The target is a ribbon-helix-helix domain protein from Eubacteriales, the antitoxin component of a toxin-antitoxin system.

Target sequence: MVKDAYDMFFKNISMQFHDDSLVNALVEDAEELAKYGEKRVALENFLENVLANEVTISKEAVTLAEKAFSDAPNDYDIEIINELKKTDVT

Starting antibody Fv, with heavy (HC) and light (LC) chains each numbered sequentially: VH: EVQLVESGAEVVKPGASVKMSCKASGYTFTHYPMHWIKQTPGQGLEWIGAISPKSGYTSYTQKFKVKATLTSDKSSSTAYMQLSSLTSEDSAVYFCARFDPITRYGLAYWGQGTSVTVSS VL: DIVMTQSPASLTVSLGQRATISCRASKSYSKPLRRHLHWYQQRPGQPPKLLIYLISNLASGVPARFNGSGSGTDFTLNIHPVEEEDAATYYCQHQVIYLGTFGSGTKLEIK

The predicted pose of the binder on its target:
């Protein structure tokens, strides 16, 4: 996974959602998962929870997530990105 | 080694409130949300909600948003659920549960359940 | 909100035969969300026990005669061969970190 894009993604999320208790809890979960597994798994689970909770993240954040996955693309992560692109029309 | 120990059975009157506890051990309490599940006698399981002990964030199924209040105490590694305005429909067994990172939100650890009986 | 519908509500199976339990989601989430489908076994007087996570992965200590499968909104738990200790109620569940829904349950009896 592209680590610079991963770090920029969560920085973007923190700036956009600094007072959002749900998103802060999702970030905490991702940080914990990253300690026990790969950062790729942490990002996957974060984005799954973004979709499940209907959180709208910025187009920039979606692009950073796509870039973070780009060194080893797989169908699952591509589907996550495609679903995120459907929810951000503006 | 992970253990969730719930408080004892409750017999309460309609209109009252009850607060039950779930004491966690064998892991760092703040690292995982605590989930709560209702089981009505002879019926299925209903997911009530969950709480993050670290951030205090809570989420509830719509049916339970007014009925249930989830809290936690980091210093005692204990999660709480309060049920308000009790009716006979609240008579049930209530479980606390926690997922494992390996199971990715599958609830791997369960308490033994707290039985609540609402009796006039 | 997702509603998880199980069928049948109960079944009786002879020792050594196959038990098949179905679970259907009423509302379609994206494909990544659908993988968060878990199965639980609950024997009388006990808490539920995680049986299968993420559609098809056996939880620790679960024997290989349990098999989970599915795609889209349709999921299946198979038990083959059925043993006496399998008499229990089985629940499917969709669960992400802060949203969960259990299926209606299926009671398995052994004859």
């Amino acid at each position: 996974m592209v680590k610079d894009a991963y770090d920029m993604f969560f920085k973007n999320i923190s700036m956009q959602f600094h007072d959002d208790s749900l998103v802060n809890a999702l970030v905490e979960d991702a940080e914990e998962l990253a300690k026990y597994g790969e950062k790729r798994v942490a990002l996957e689970n974060f984005l799954e929870n973004v979709l499940a909770n209907e959180v709208t993240i910025s187009k920039e954040a979606v692009t950073l997530a796509e870039k973070a996955f780009s060194d080893a693309p797989n169908d699952y992560d591509i589907e996550i990105i495609n679903e995120l692109k459907k929810t951000d029309v503006t | 080694e992970v253990q969730l120990v719930e408080s004892g059975a409750e017999v309460v009157k309609p209109g009252a409130s009850v607060k039950m506890s779930c004491k966690a051990s064998g892991y760092t309490f703040t690292h995982y949300p605590m989930h709560w599940i209702k089981q009505t006698p002879g019926q299925g399981l209903e997911w009530i909600g969950a709480i993050s002990p670290k951030s205090g964030y809570t989420s509830y199924t719509q049916k339970f948003k007014v009925k249930a209040t989830l809290t936690s105490d980091k210093s005692s590694s204990t999660a709480y659920m309060q049920l308000s305005s009790l009716t006979s429909e609240d008579s049930a067994v209530y479980f606390c549960a926690r997922f494992d990172p390996i199971t990715r939100y599958g609830l791997a650890y369960w308490g033994q359940g707290t039985s609540v009986t609402v009796s006039s | 909100d997702i509603v998880m519908t199980q069928s049948p509500a109960s079944l009786t199976v002879s020792l050594g035969q196959r038990a098949t339990i179905s679970c259907r989601a009423s509302k379609s989430y994206s494909k990544p969300l659908r993988r968060h489908l878990h199965w639980y076994q609950q024997r009388p007087g006990q808490p539920p026990k995680l049986l299968i996570y993420l559609i098809s992965n056996l939880a620790s200590g679960v024997p290989a005669r349990f098999n989970g499968s599915g795609s889209g909104t349709d999921f299946t738990l198979n038990i083959h061969p059925v043993e006496e200790e399998d008499a229990a109620t089985y629940y499917c569940q969709h669960q992400v970190i802060y949203l969960g829904t259990f299926g209606s349950g299926t009671k398995l009896e052994i004859k």

Every structure and outcome here is a computational prediction, with no experimental confirmation.

For the first mutant, HC H to S at position 31, HC F to Y at 99 and LC I to L at 97, predicted binding is higher. In CDR-H1, S31 keeps the hydrogen bond to target E32 and adds one to Y36. HC Y99 only grazes the target, while LC L97 preserves the packing on target D29 and the backbone hydrogen bond to N49. No mutation can take sole credit, and all three enter the baseline.

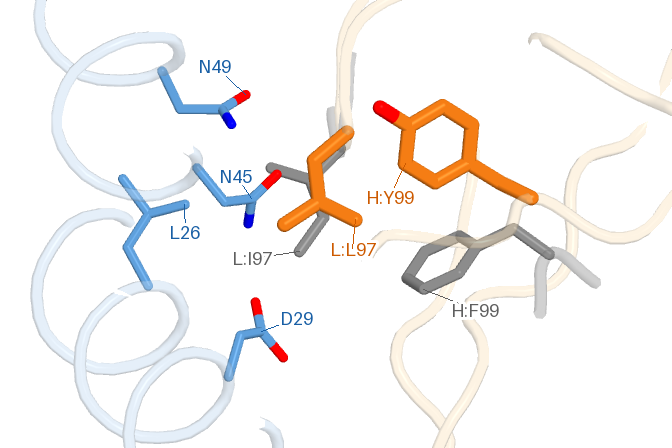
LC I97L and HC F99Y by target L26, D29, N45 and N49, with old side chains gray, new ones orange and target residues blue. These views use one predicted model apiece and draw its polar contacts as dashes; some don't hold up in repeat predictions, and the text doesn't count them.

HC K to R at position 54, LC L to F at 97 and LC Y to F at 98 produce looser predicted binding than the baseline. R54 forms a salt bridge with target E31, and F97 spreads onto A25 and L26. But F98 gives up tyrosine's hydrogen bond to target D29 and its packing on L26, perhaps because the neighboring rings crowd each other.

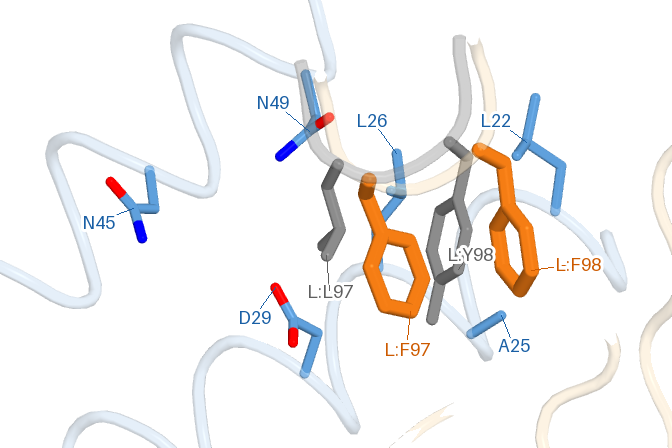
LC L97F and Y98F near target A25, L26 and D29.

Substituting HC Y to I at position 57, LC R to Y at 35 and LC Y to N at 98 sharply reduces predicted affinity. The pose shifts. HC I57 loses target L22, LC Y35 fails to keep arginine's packing on target Y76, and the small, polar LC N98 leaves L26 and D29 for L22 and N53. The baseline stands.

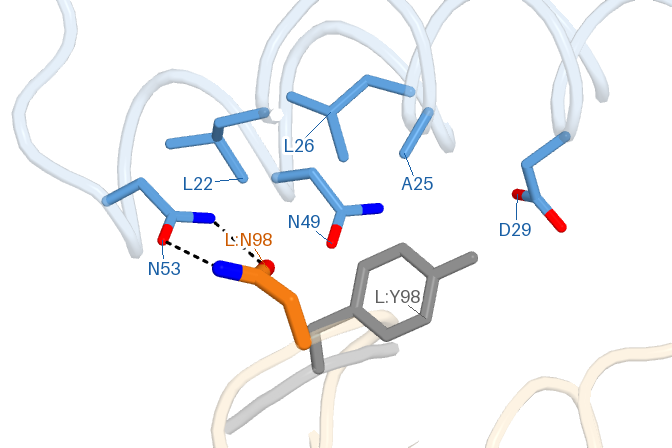
LC Y98N among target L22, L26, D29 and N53.

The mutant with HC T to S at position 28, HC S to T at 52 and LC L to G at 33 is predicted to be strongly affinity-reducing. Both HC positions touch the target only lightly. The LC leucine, however, rests on target E48, L51 and A52, and glycine has no side chain to fill that space, making it the likeliest cause.

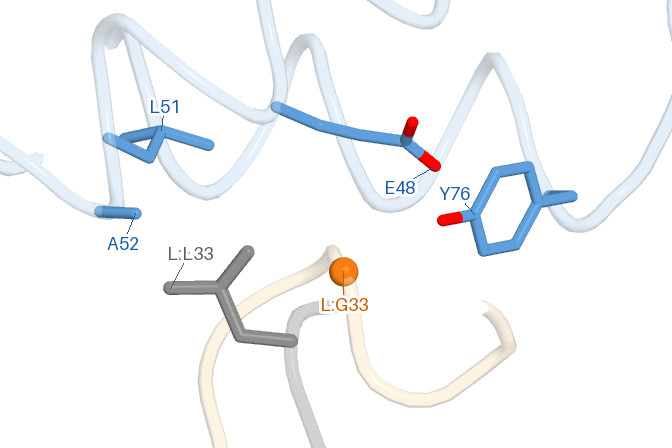
LC L33G opposite target E48, L51, A52 and Y76.

The predicted verdict on HC Y to F at position 57, HC R to S at 104 and LC L to Y at 99 is much worse binding. F57 keeps the same packing partners, and LC Y99 moves from target A52 to N53. The clearest loss is in CDR-H3, where short, neutral serine cannot replace arginine's salt bridges to target E44 and E48.

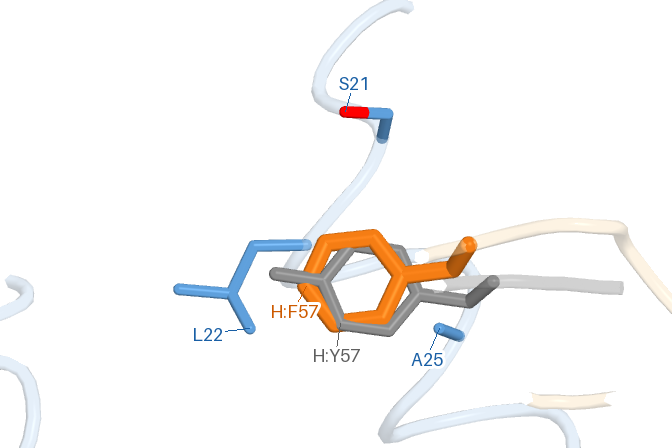
HC Y57F against target S21, L22 and A25.

For LC K to R at position 31, P to I at 32 and L to V at 99, predicted binding is far lower. R31 retains the salt bridge to target E79, but I32 loses E83 and the shorter V99 lets go of A52. LC L33 and H36 also lose contacts with target E48, suggesting that CDR-L1 sits less well without its rigid proline.

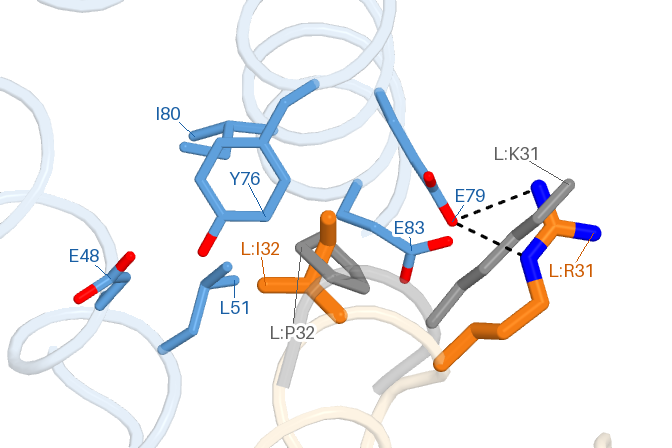
LC P32I and K31R by target Y76, E79, I80 and E83.

HC P to G at position 101, LC L to T at 33 and LC Y to D at 98 produce much looser predicted binding. No reliable pose emerges, so new contacts cannot be read. The mutations remove side chains that pack on the target's helices, and aspartate may also be repelled by target D29.

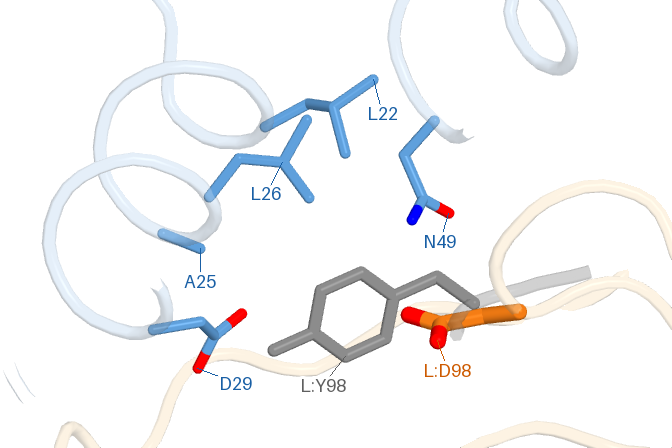
LC Y98D, laid onto the baseline's pose, near target L26 and D29.

The single substitution LC P to E at position 32 greatly reduces predicted affinity. Proline nestles among target L51, Y76, E79, I80 and E83, whereas glutamate packs only on Y76. A flexible, negative side chain is probably a poor fit for a hydrophobic patch rimmed with acids.

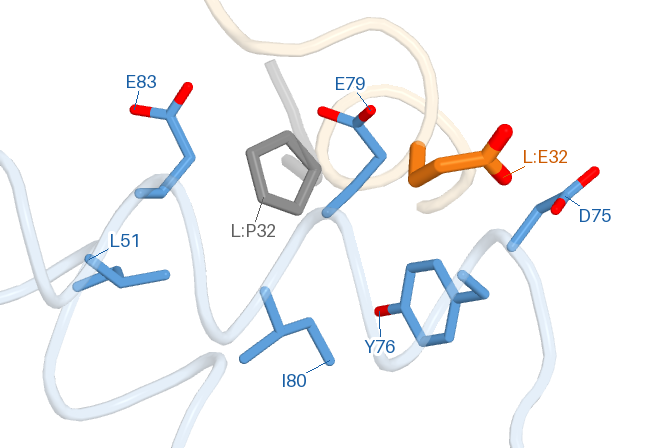
LC P32E facing target L51, Y76, E79, I80 and E83.

The mutant combining HC Y to K at position 57, Y to L at 99 and I to V at 102 is classed as strongly affinity-reducing in the prediction. Its placement on the target is uncertain. In the baseline, Y57 covers target S21, L22 and A25, and I102 touches target L33, so lost packing is a plausible explanation.

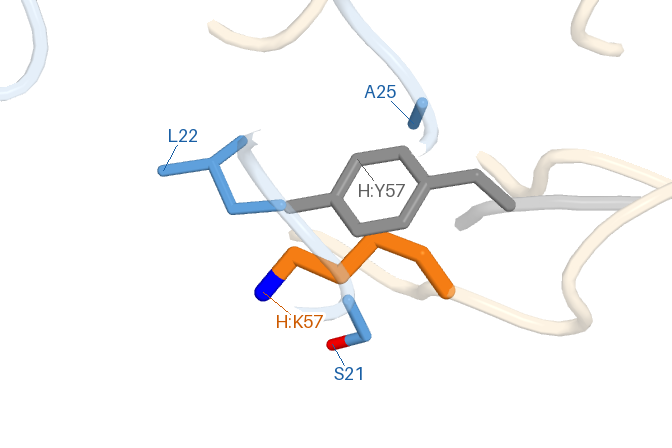
HC Y57K with target S21, L22 and A25.

With HC S to V at position 31, the verdict is steady predicted binding. Valine trades serine's hydrogen bonds to target E32 and Y36 for packing on the same residues. Either kind of contact seems to serve, and the baseline keeps serine.

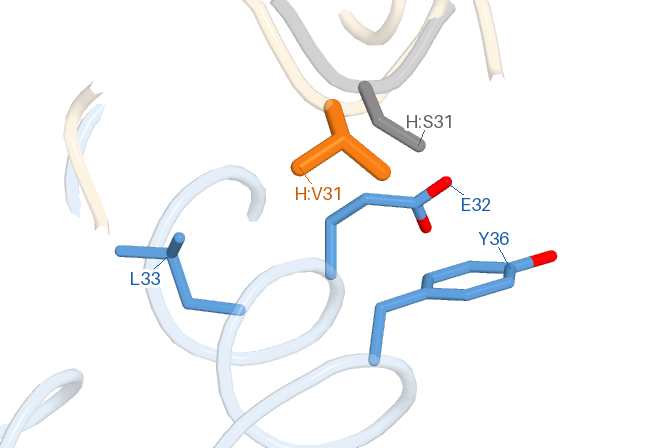
HC S31V beside target E32, L33 and Y36.

For HC Y to R at position 57, predicted binding is much lower. Arginine still lies on target S21, L22 and A25, and even adds a hydrogen bond to S21, so the local contacts alone don't explain the drop. This uncharged patch may prefer a flat ring to a flexible, charged chain.

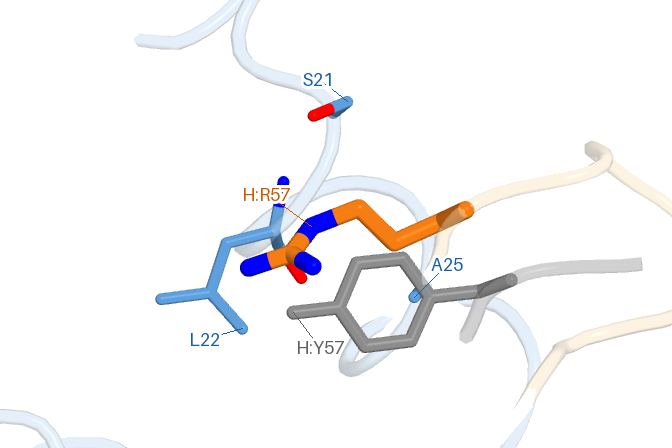
HC Y57R over target S21, L22 and A25.

HC P to H at position 101 produces tighter predicted binding than the baseline. Proline touches target L33, while histidine packs on Y36. HC Y32 takes over from S31 in hydrogen bonding to Y36, and HC S52 and S55 gain bonds to target E28. These gains appear to outweigh the lost HC I102 packing and the lost salt bridge from HC R104 to target E48. H101 joins the baseline.

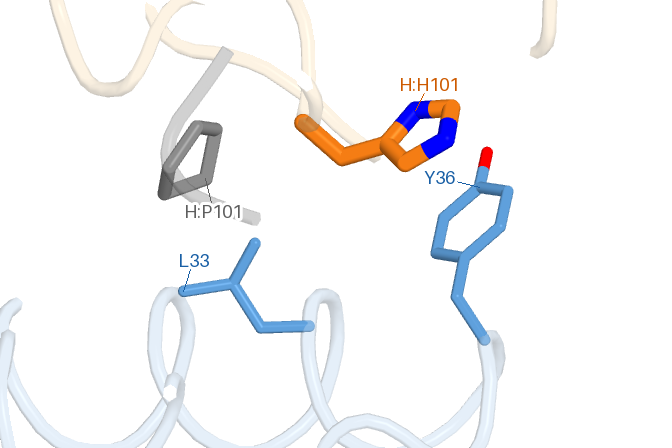
HC P101H near target L33 and Y36, with the old binder laid onto the new pose.

Substituting HC H to F at position 101, LC S to P at 30 and LC L to I at 97 reduces predicted affinity. F101 settles on target L33 instead of Y36, and the hydrogen bonds gained with histidine disappear. LC P30 still touches target E83, while LC I97 swaps packing on L26 for N49. A ring alone may not be enough at HC 101, though this mutant doesn't isolate that.

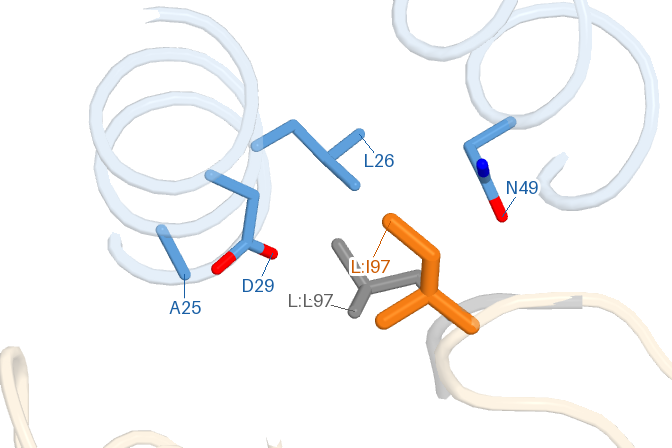
LC L97I by target A25, L26, D29 and N49.

The mutant with HC A to Y at position 108, LC V to M at 96 and LC Y to F at 98 is predicted to be affinity-enhancing. Y108 makes no lasting target contact. In CDR-L3, the longer M96 packs on target E48, N49 and A52, where valine scarcely reaches, and F98 extends from A25 onto the hydrophobic L22 and L26. HC R104 also gains a salt bridge to target D29. F98 appeared earlier in a losing mutant beside F97, so its value may depend on its neighbors. All three mutations enter the baseline.

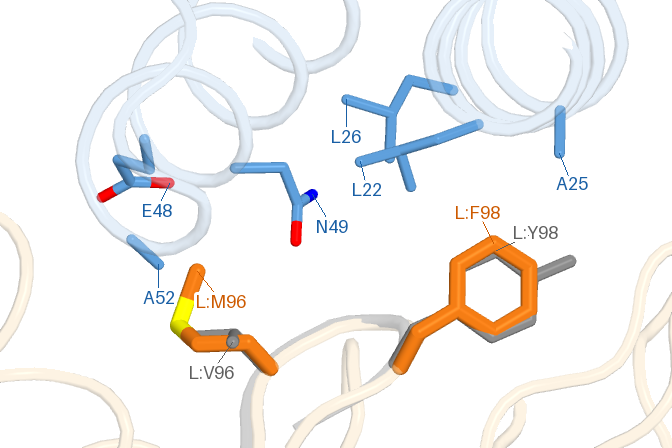
LC Y98F and V96M against target L22, A25, L26, E48, N49 and A52.

The verdict on HC S to N at position 55 is steady predicted binding. Serine just brushes target A25 and E28. Asparagine reaches the backbone of target S21 with a hydrogen bond, but HC S52 loses its bond to E28, an apparently even trade. The baseline is unchanged.

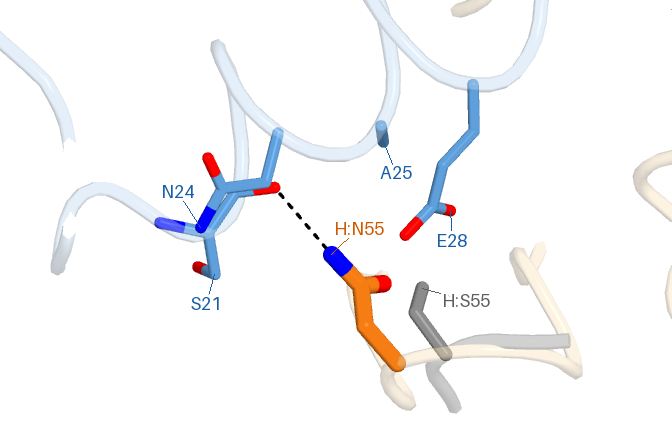
HC S55N near target S21, A25 and E28.

For HC S to E at position 55, predicted binding is about the same. Glutamate packs on target N24, A25 and E28, but sets its negative charge close to E28, which may cancel the benefit. Serine stays.

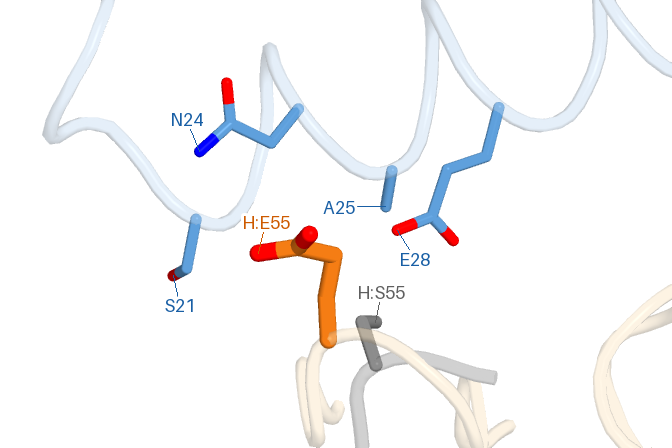
HC S55E near target N24, A25 and E28.

The best design carries HC S31, Y99, H101 and Y108 with LC M96, L97 and F98. It is predicted to bind far better than the start, with a confidently modelled interface.

Final sequence: VH: EVQLVESGAEVVKPGASVKMSCKASGYTFTSYPMHWIKQTPGQGLEWIGAISPKSGYTSYTQKFKVKATLTSDKSSSTAYMQLSSLTSEDSAVYFCARYDHITRYGLYYWGQGTSVTVSS VL: DIVMTQSPASLTVSLGQRATISCRASKSYSKPLRRHLHWYQQRPGQPPKLLIYLISNLASGVPARFNGSGSGTDFTLNIHPVEEEDAATYYCQHQMLFLGTFGSGTKLEIK

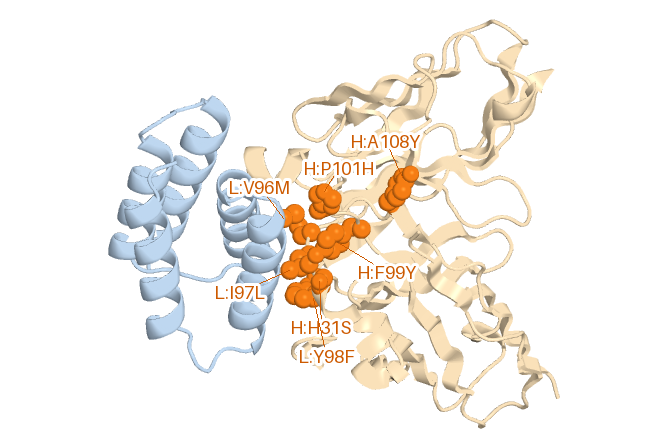
The final complex, with the target pale blue, the binder pale orange and side chains that differ from the start as orange spheres.

The predictions favor close packing along this target's helices. That means tyrosine at HC 57 over target S21, L22 and A25, histidine at HC 101 against Y36, proline at LC 32 by Y76 and I80, and leucine at LC 33 on L51 and A52. In CDR-L3, they favor hydrophobic M96, L97 and F98, though these were only tested in combinations.

Around that packing, the target's acids are met by positive charges and hydrogen bond donors: HC R104, Y99 and Y105 at D29, and LC R35 and H36 at E48. HC 31 and 55 tolerate some variety. The predictions argue against arginine at HC 57 and glutamate at LC 32, and, less directly, against shrinking LC L33, LC 98 or HC R104.